The target is bacterial D,D-heptose 1,7-bisphosphate phosphatase.

Target sequence: MSRRPAVFLDRDGTLNPDRPGWYLTHPKQMRVYKRAPAALKLLRAAGFRLVVVTNQSGLGRGYLDEPTLGRIHAKLRRLLAAGGARLDGIYYCPHHPDVRCSCRKPLAALARKAVRELGLTLEGSVVIGDKPADMGLARALGVPGVLVLTGHGRHFRRKSAALKPAAVRRDVLGAARWVTENLK

Starting minibinder sequence: MTDEEKIFYESLGFEYAQGLLYEVLNGIIKVKFNSREELKEFVRPYVKGGPDELVEATVDIYEDMKAL

Computed backbone of the complex, before any changes:
Amino acid sequence: MSRRPAVFLDRDGTLNPDRPGWYLTHPKQMRVYKRAPAALKLLRAAGFRLVVVTNQSGLGRGYLDEPTLGRIHAKLRRLLAAGGARLDGIYYCPHHPDVRCSCRKPLAALARKAVRELGLTLEGSVVIGDKPADMGLARALGVPGVLVLTGHGRHFRRKSAALKPAAVRRDVLGAARWVTENLK
Amino acid sequence: MTDEEKIFYESLGFEYAQGLLYEVLNGIIKVKFNSREELKEFVRPYVKGGPDELVEATVDIYEDMKAL
């Protein structure tokens, strides 16, 4: 049985801006980076399944509720679809930082759940994100991590040697190009 | 402490600080910072266990959010 590799993507700062207010709490705030649909199309054409894994502590903090997050993610899918791109899954950790959960990145439970539910293989898989948690997820999964400089990534770049990303790229399209050139 | 444990605690520390600074930006927590140093001292306890670079990154991100 031939399982497909995945690209595990952060949401905020990777696919969409982490705008003023910092927490996306309403569908009106959801926008995608102009180059995000092209990046996702490139990755799918290369044979990858596309999985969002996101820490959404705003839920546990009470800044939004589950129905609202559902509407935000429906808009994310619509905006990507308008550019010809499709996600295979969206997985999130809802917990306040005070909760000792097993699903908050860099812990791997959500990514491993996606592997099981979507029939994926970690061999050839990659993580793309703008935060230390994304590089830690890559390490926990034993896969390459690509740090993007959108969102928080430019601010965490000073720590890239300690995070040990496989590559650092300007944005998610740059990361997608690296993936197709180095993991095919 | 492993690199994986360091990244975990740094990520968690940033998550704590982000929520508190979000509440400052939105007036939920009423605090005024008269200097960058005051802001760094506010952030430092929540990102403890991380390097000084994490405090600096957290402050830089906050200032970018505030400027918008």
């Amino acid at each position: 049985m031939s399982r497909r590799p995945a690209v595990f993507l952060d949401r905020d700062g990777t696919l969409n801006p982490d705008r003023p207010g910092w927490y996306l709490t309403h569908p009106k705030q959801m926008r995608v980076y102009k180059r995000a649909p092209a990046a996702l199309k490139l990755l799918r054409a290369a044979g990858f399944r596309l999985v969002v894994v996101t820490n959404q502590s705003g839920l546990g903090r009470g800044y939004l509720d589950e129905p609202t997050l559902g509407r935000i993610h429906a808009k994310l899918r619509r905006l990507l679809a308008a550019g010809g791109a499709r996600l295979d899954g969206i997985y999130y950790c809802p917990h306040h930082p005070d909760v000792r959960c097993s699903c908050r990145k860099p812990l791997a439970a959500l990514a491993r759940k996606a592997v099981r539910e979507l029939g994926l293989t970690l061999e050839g898989s990659v993580v793309i994100g703008d935060k230390p948690a994304d590089m830690g997820l890559a390490r926990a999964l034993g896969v390459p991590g690509v740090l993007v400089l959108t969102g928080h990534g430019r601010h965490f770049r000073r720590k890239s040697a300690a995070l040990k990303p496989a590559a650092v790229r300007r944005d998610v399209l740059g990361a997608a190009r690296w993936v197709t050139e180095n993991l095919k | 402490m492993t690199d994986e444990e360091k990244i975990f605690y740094e990520s968690l520390g940033f998550e704590y600080a982000q929520g508190l600074l979000y509440e400052v930006l939105n007036g939920i927590i009423k605090v005024k910072f008269n200097s960058r140093e005051e802001l760094k001292e506010f952030v430092r306890p929540y990102v403890k266990g991380g390097p000084d670079e994490l405090v600096e990154a957290t402050v830089d991100i906050y200032e970018d959010m505030k400027a918008l």

All structures and binding effects described here, however plausible, are computed rather than measured.

The first variant changes binder isoleucine 7 to arginine and aspartate 64 to asparagine. Ile7, in helix 1, rests against target Pro132, Gly136 and Leu163; Asp64, in helix 3, hydrogen-bonds to target His155. The variant is predicted to perform far worse than its parent, the starting design. No reliable bound structure emerges. Arginine may fit poorly on that nonpolar patch, though either mutation could be responsible.

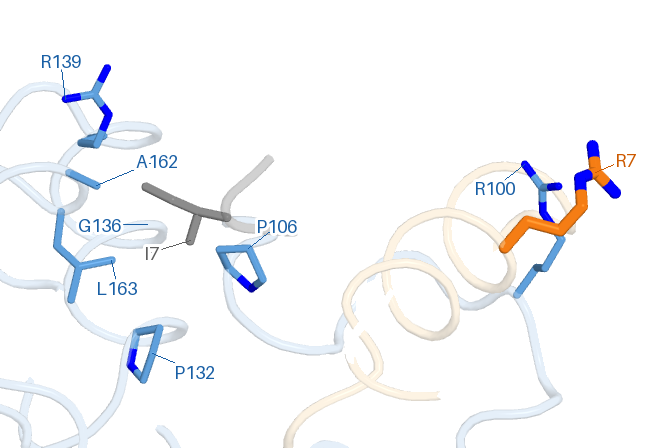
Isoleucine 7 to arginine, overlaid on the parent's pose, with the old side chain gray, the new one orange and target residues, including Pro132 and Leu163, blue. Dashes in these pictures mark polar contacts in a single prediction; the discussion ignores those that don't recur across predictions.

The next variant changes glutamate 10 to methionine and glutamate 23 to aspartate, both in helix 1. Glu10 has no stable partner, while Glu23 hydrogen-bonds to target Tyr63. Predicted affinity improves, and this variant becomes the parent. Met10 lies against target Pro132, Phe156 and Ser160, while Asp23 only grazes Tyr63. Added nonpolar packing may help, but the mutations' effects are not separated.

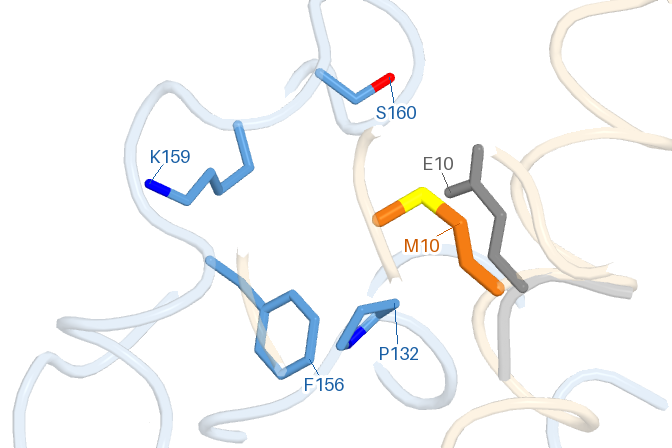
Glutamate 10 to methionine, beside target Pro132, Phe156 and Ser160.

Phenylalanine 14 to valine and tyrosine 16 to isoleucine come together in helix 1. Phe14 touches target Lys131, His152 and Phe156; Tyr16 hydrogen-bonds to target Pro97 and Asp98. Applied to the parent, the pair is modelled as binding-neutral and is not kept. Val14 retains only Phe156, and Ile16 only packing against Pro97. New contacts from binder Met10 and Gln18 may offset the losses.

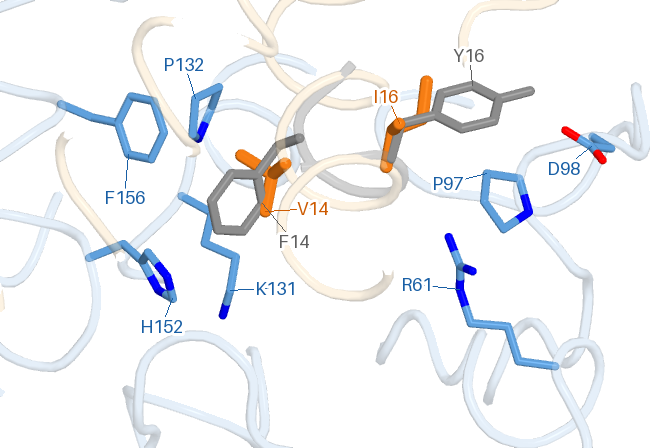
Phenylalanine 14 to valine and tyrosine 16 to isoleucine, near target Pro97, Asp98 and Phe156.

Methionine 65 to phenylalanine alters a helix 3 residue that touches target Pro20. The computed verdict is neutral, and the parent stands. Phe65 meets the same proline, suggesting that either nonpolar side chain serves.

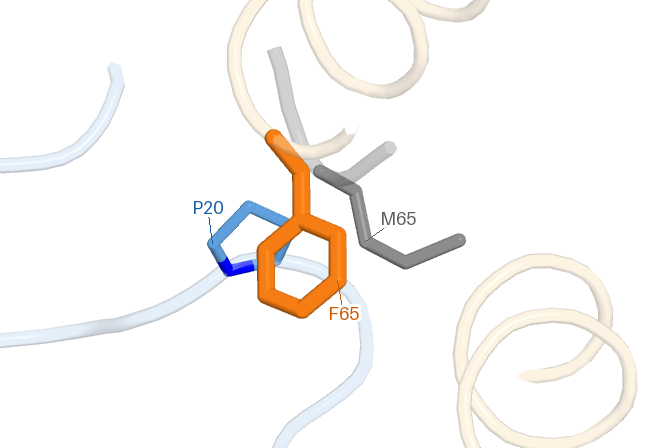
Methionine 65 to phenylalanine, beside target Pro20.

Phenylalanine 14 to tryptophan is paired with aspartate 23 to leucine. Phe14 sits against target Lys131, His152 and Phe156, and Asp23 brushes target Tyr63. Binding is expected to hold level, so neither mutation is adopted. Trp14 keeps His152 and Phe156, while Leu23 finds no lasting partner. The site seems to have room for a larger ring.

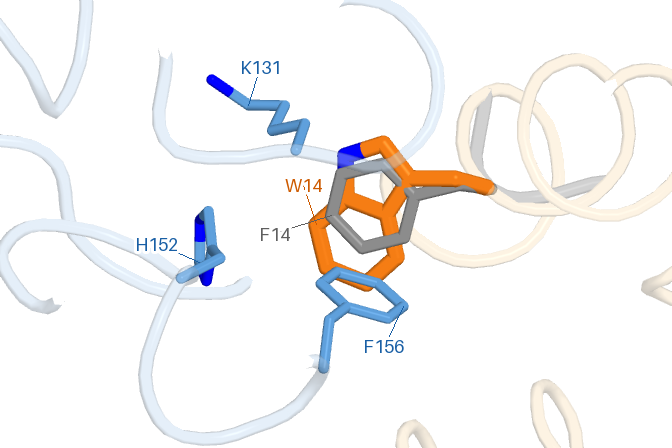
Phenylalanine 14 to tryptophan, among target Lys131, His152 and Phe156.

Another variant changes glutamate 15 to serine and glutamate 53 to lysine. Glu15, in helix 1, touches target Pro97 and hydrogen-bonds to Ser57 and, through its own backbone, Arg61. Glu53, in helix 3, touches target Lys159 and Ser160. In the prediction, this variant performs far worse than the parent and is discarded. It cannot be placed reliably on the target. Serine may be too short to reach Ser57, and lysine may repel Lys159.

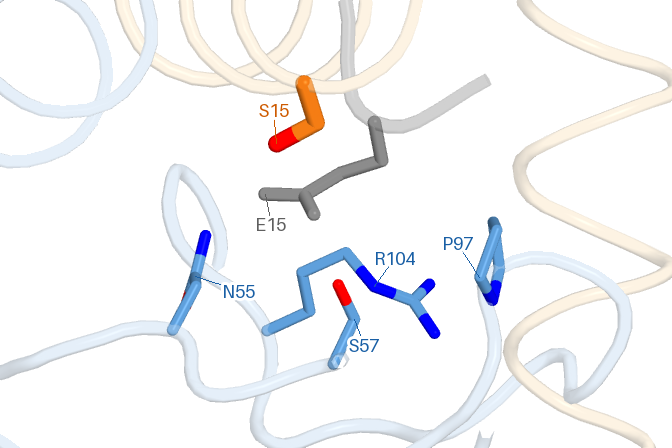
Glutamate 15 to serine, overlaid on the parent's pose near target Ser57, Pro97 and Arg104.

Leucine 68 to glutamine changes the binder's terminal residue, which has no persistent target contact in the parent. Predicted affinity is unaltered, and leucine stays. Gln68 is equally unengaged, which probably explains the indifference.

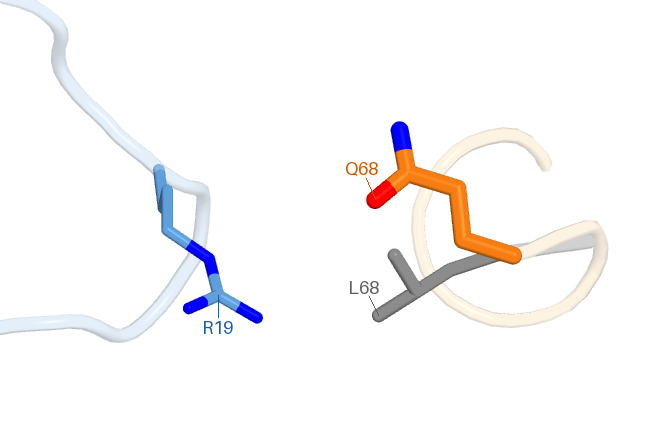
Leucine 68 to glutamine, with target Arg19.

Leucine 12 to phenylalanine enlarges a helix 1 residue that leans on target Pro97. Applied to the parent, it is computed to be binding-neutral and is set aside. Phe12 only skims the proline, so the extra bulk apparently adds no useful packing.

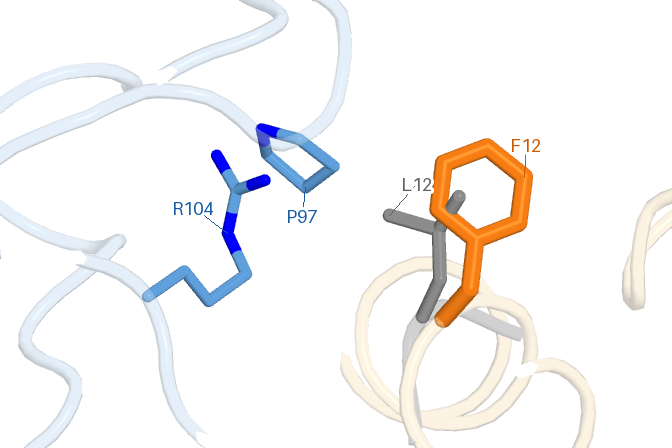
Leucine 12 to phenylalanine, near target Pro97 and Arg104.

In helix 3, glutamate 53 to serine accompanies alanine 57 to isoleucine. Glu53 contacts target Lys159 and Ser160, and Ala57 contacts target Phe156 and Lys159. The predicted verdict is unfavorable, so the parent remains. Ile57 keeps alanine's partners, but Ser53 hardly reaches Lys159, and binder Arg36 now lies near that like charge. Binder Ser11 also loses its hydrogen bond to target Ala133. Removing the acid may worsen the charge balance, or the bulkier isoleucine may shift the binder.

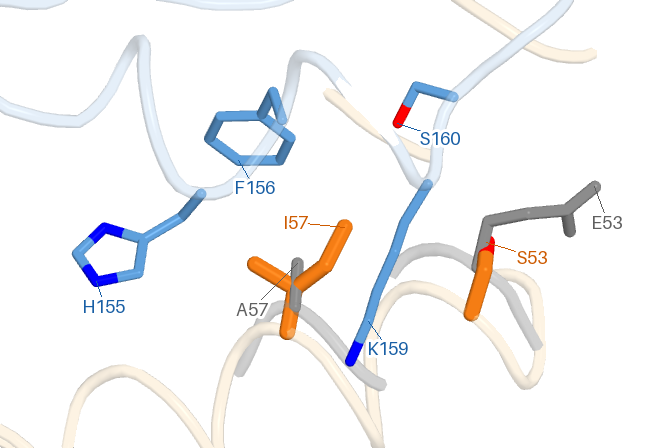
Alanine 57 to isoleucine and glutamate 53 to serine, facing target Phe156, Lys159 and Ser160.

Leucine 25 to glutamine alters a helix 1 residue in glancing contact with target Pro20 and Gly21. Binding is expected to rise, and this variant becomes the parent. Gln25 touches the same loop just as lightly, so its own contacts do not explain the gain. Elsewhere, binder Tyr16 gains a hydrogen bond to target Arg100, and binder Gln18 to the backbone of target Arg19, while some packing against target Phe156 is lost. The binder may have settled differently.

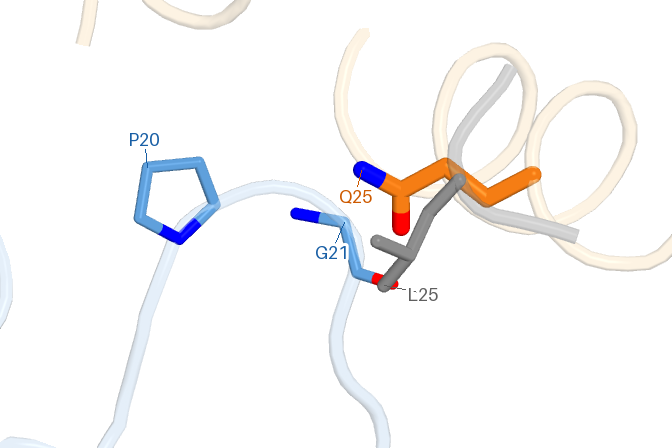
Leucine 25 to glutamine, beside target Pro20 and Gly21.

Methionine 10 to phenylalanine is combined with leucine 12 to phenylalanine. Met10 now touches target Pro132 and Ser160, and Leu12 touches target Pro97, Arg100 and Arg104. The variant is predicted to perform on par with the parent and is not retained. Phe10 adds target Lys159, while Phe12 gives up Pro97. The rings seem to rearrange packing without improving it.

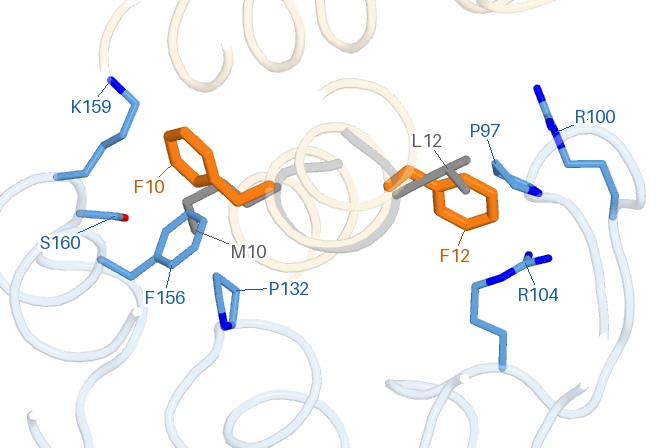
Methionine 10 and leucine 12, each to phenylalanine, near target Arg100, Arg104, Pro132 and Lys159.

Glutamine 18 to glutamate puts a charge on a helix 1 residue that hydrogen-bonds to the backbone of target Arg19, Gly21 and Trp22. Modelled affinity is unchanged, and glutamine stays. Of those bonds, Glu18 keeps only that to Gly21, and it lies near the like charge of target Asp18. A new hydrogen bond to target His152 may compensate.

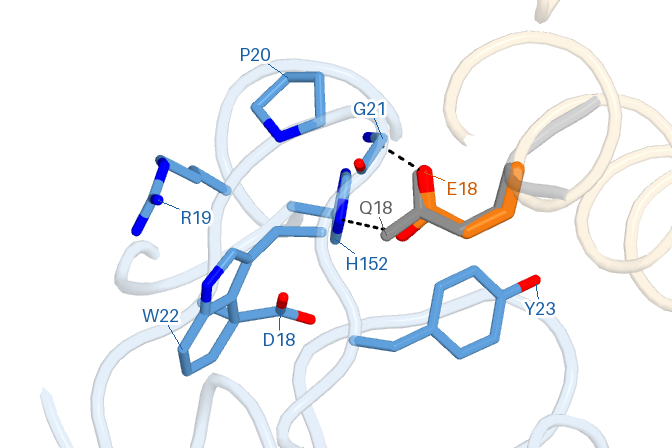
Glutamine 18 to glutamate, beside target Asp18 through Tyr23 and His152.

Aspartate 64 to valine replaces a residue that touches target His155 and forms a salt bridge with Lys159. The mutation is predicted to be binding-neutral and is not carried forward. Val64 still meets His155, suggesting that the salt bridge contributes little, as is common at protein surfaces.

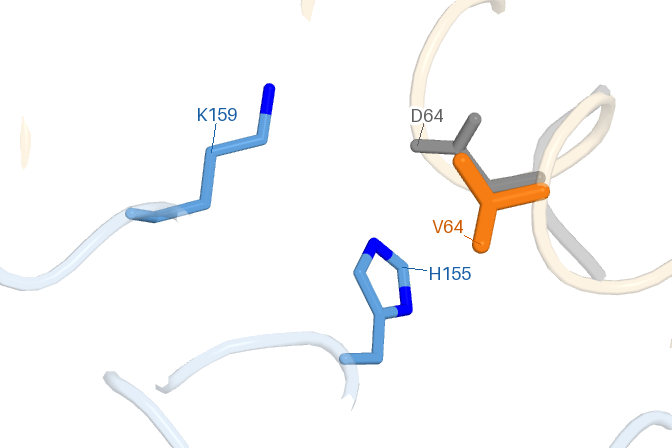
Aspartate 64 to valine, near target His155 and Lys159.

Lysine 48 to glutamine changes a binder loop residue lying against target Asp98. The modelled verdict is neutral, leaving the parent in place. Gln48 preserves the contact, so the positive charge appears dispensable.

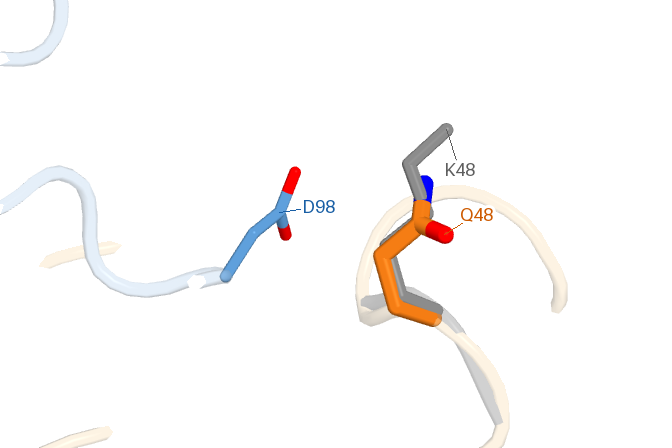
Lysine 48 to glutamine, beside target Asp98.

Methionine 10 to glutamate comes with valine 59 to threonine. Met10 contacts target Pro132 and Ser160; Val59, in helix 3, has no regular target partner. Binding is expected to hold, and the parent is kept. Glu10 rests on Pro132 and hydrogen-bonds to Ser160, while Thr59 remains unengaged. Since this restores the starting residue at position 10, it cautions against crediting the earlier gain to methionine alone.

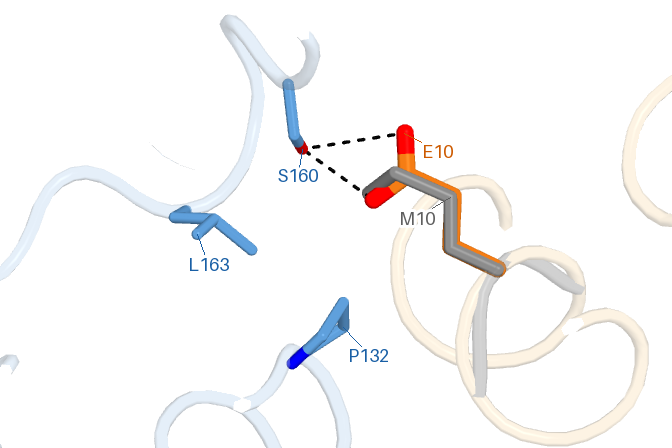
Methionine 10 to glutamate, near target Pro132, Ser160 and Leu163.

Isoleucine 7 to threonine alters a residue nestled among target Pro132, Arg139, Ala162 and Leu163. The variant's computed performance matches the parent's, and it is not adopted. Thr7 keeps Pro132 and Leu163, and its hydrogen bond to Arg139 may make up for reduced packing.

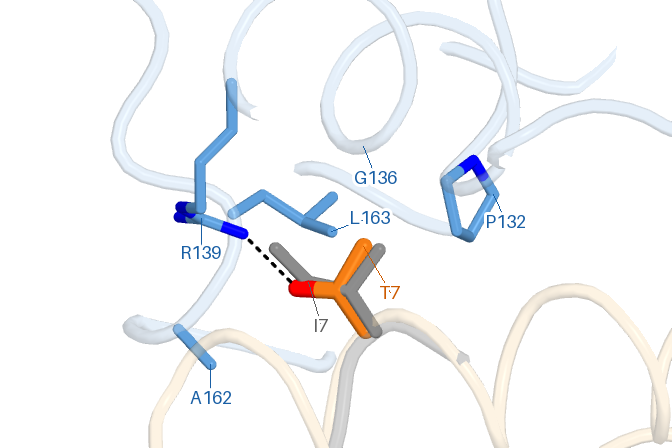
Isoleucine 7 to threonine, among target Pro132, Arg139 and Leu163.

Isoleucine 7 to valine shortens the same side chain on the same target patch. Predicted affinity is unaltered, so isoleucine stays. Val7 loses Arg139 but retains Pro132, Ala162 and Leu163. As with threonine, a compact branched side chain seems sufficient.

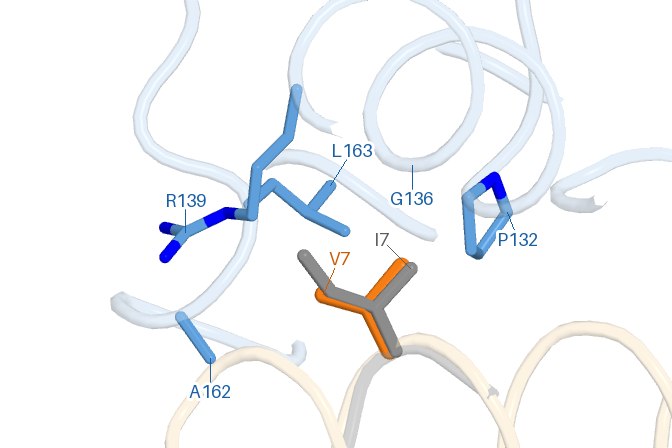
Isoleucine 7 to valine, among target Pro132, Ala162 and Leu163.

The best design carries glutamate 10 to methionine, glutamate 23 to aspartate and leucine 25 to glutamine. It is predicted to bind far better than the starting design, with a confidently modelled interface.

Final sequence: MTDEEKIFYMSLGFEYAQGLLYDVQNGIIKVKFNSREELKEFVRPYVKGGPDELVEATVDIYEDMKAL

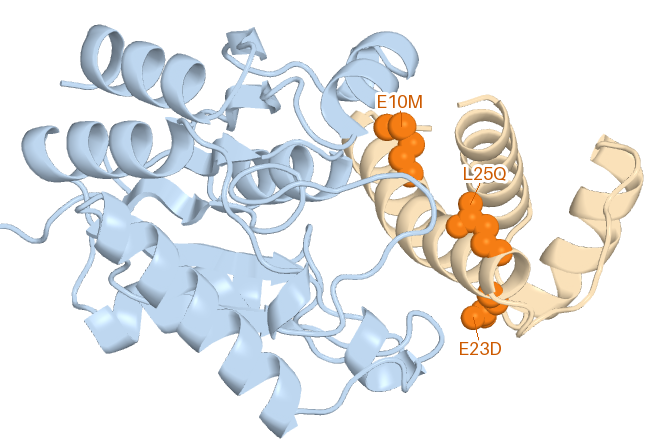
The whole final complex, with the target pale blue, the binder pale orange and side chains that differ from the start as orange spheres.

The predictions favor a binder whose first helix carries most of the interface. Position 7 suits a compact branched side chain against target Pro132 and Leu163, and Ser11 hydrogen-bonds to the backbone of target Ala133. Position 14 accepts nonpolar residues from valine to tryptophan against target Phe156, at least alongside the accompanying mutations. Farther along, the best design uses polar groups: Glu15 bonds to target Ser57, Tyr16 to target Asp98 and Arg100, and Gln18 to the target backbone around Gly21, although positions 16 and 18 tolerate substitution. Glutamine is favored over leucine at 25. Met10 and Asp23 are favored as a pair, though neither appears indispensable.

Binder positions 48, 64, 65 and 68 are indifferent to the mutations tried, and larger rings at 10, 12 and 14 bring no predicted gain. The changes to avoid are known only as pairs: Arg7 with Asn64, Ser15 with Lys53 and, less severely, Ser53 with Ile57. Together they suggest keeping the binder's glutamates at 15 and 53 and adding no positive charge near target Arg139 or Lys159.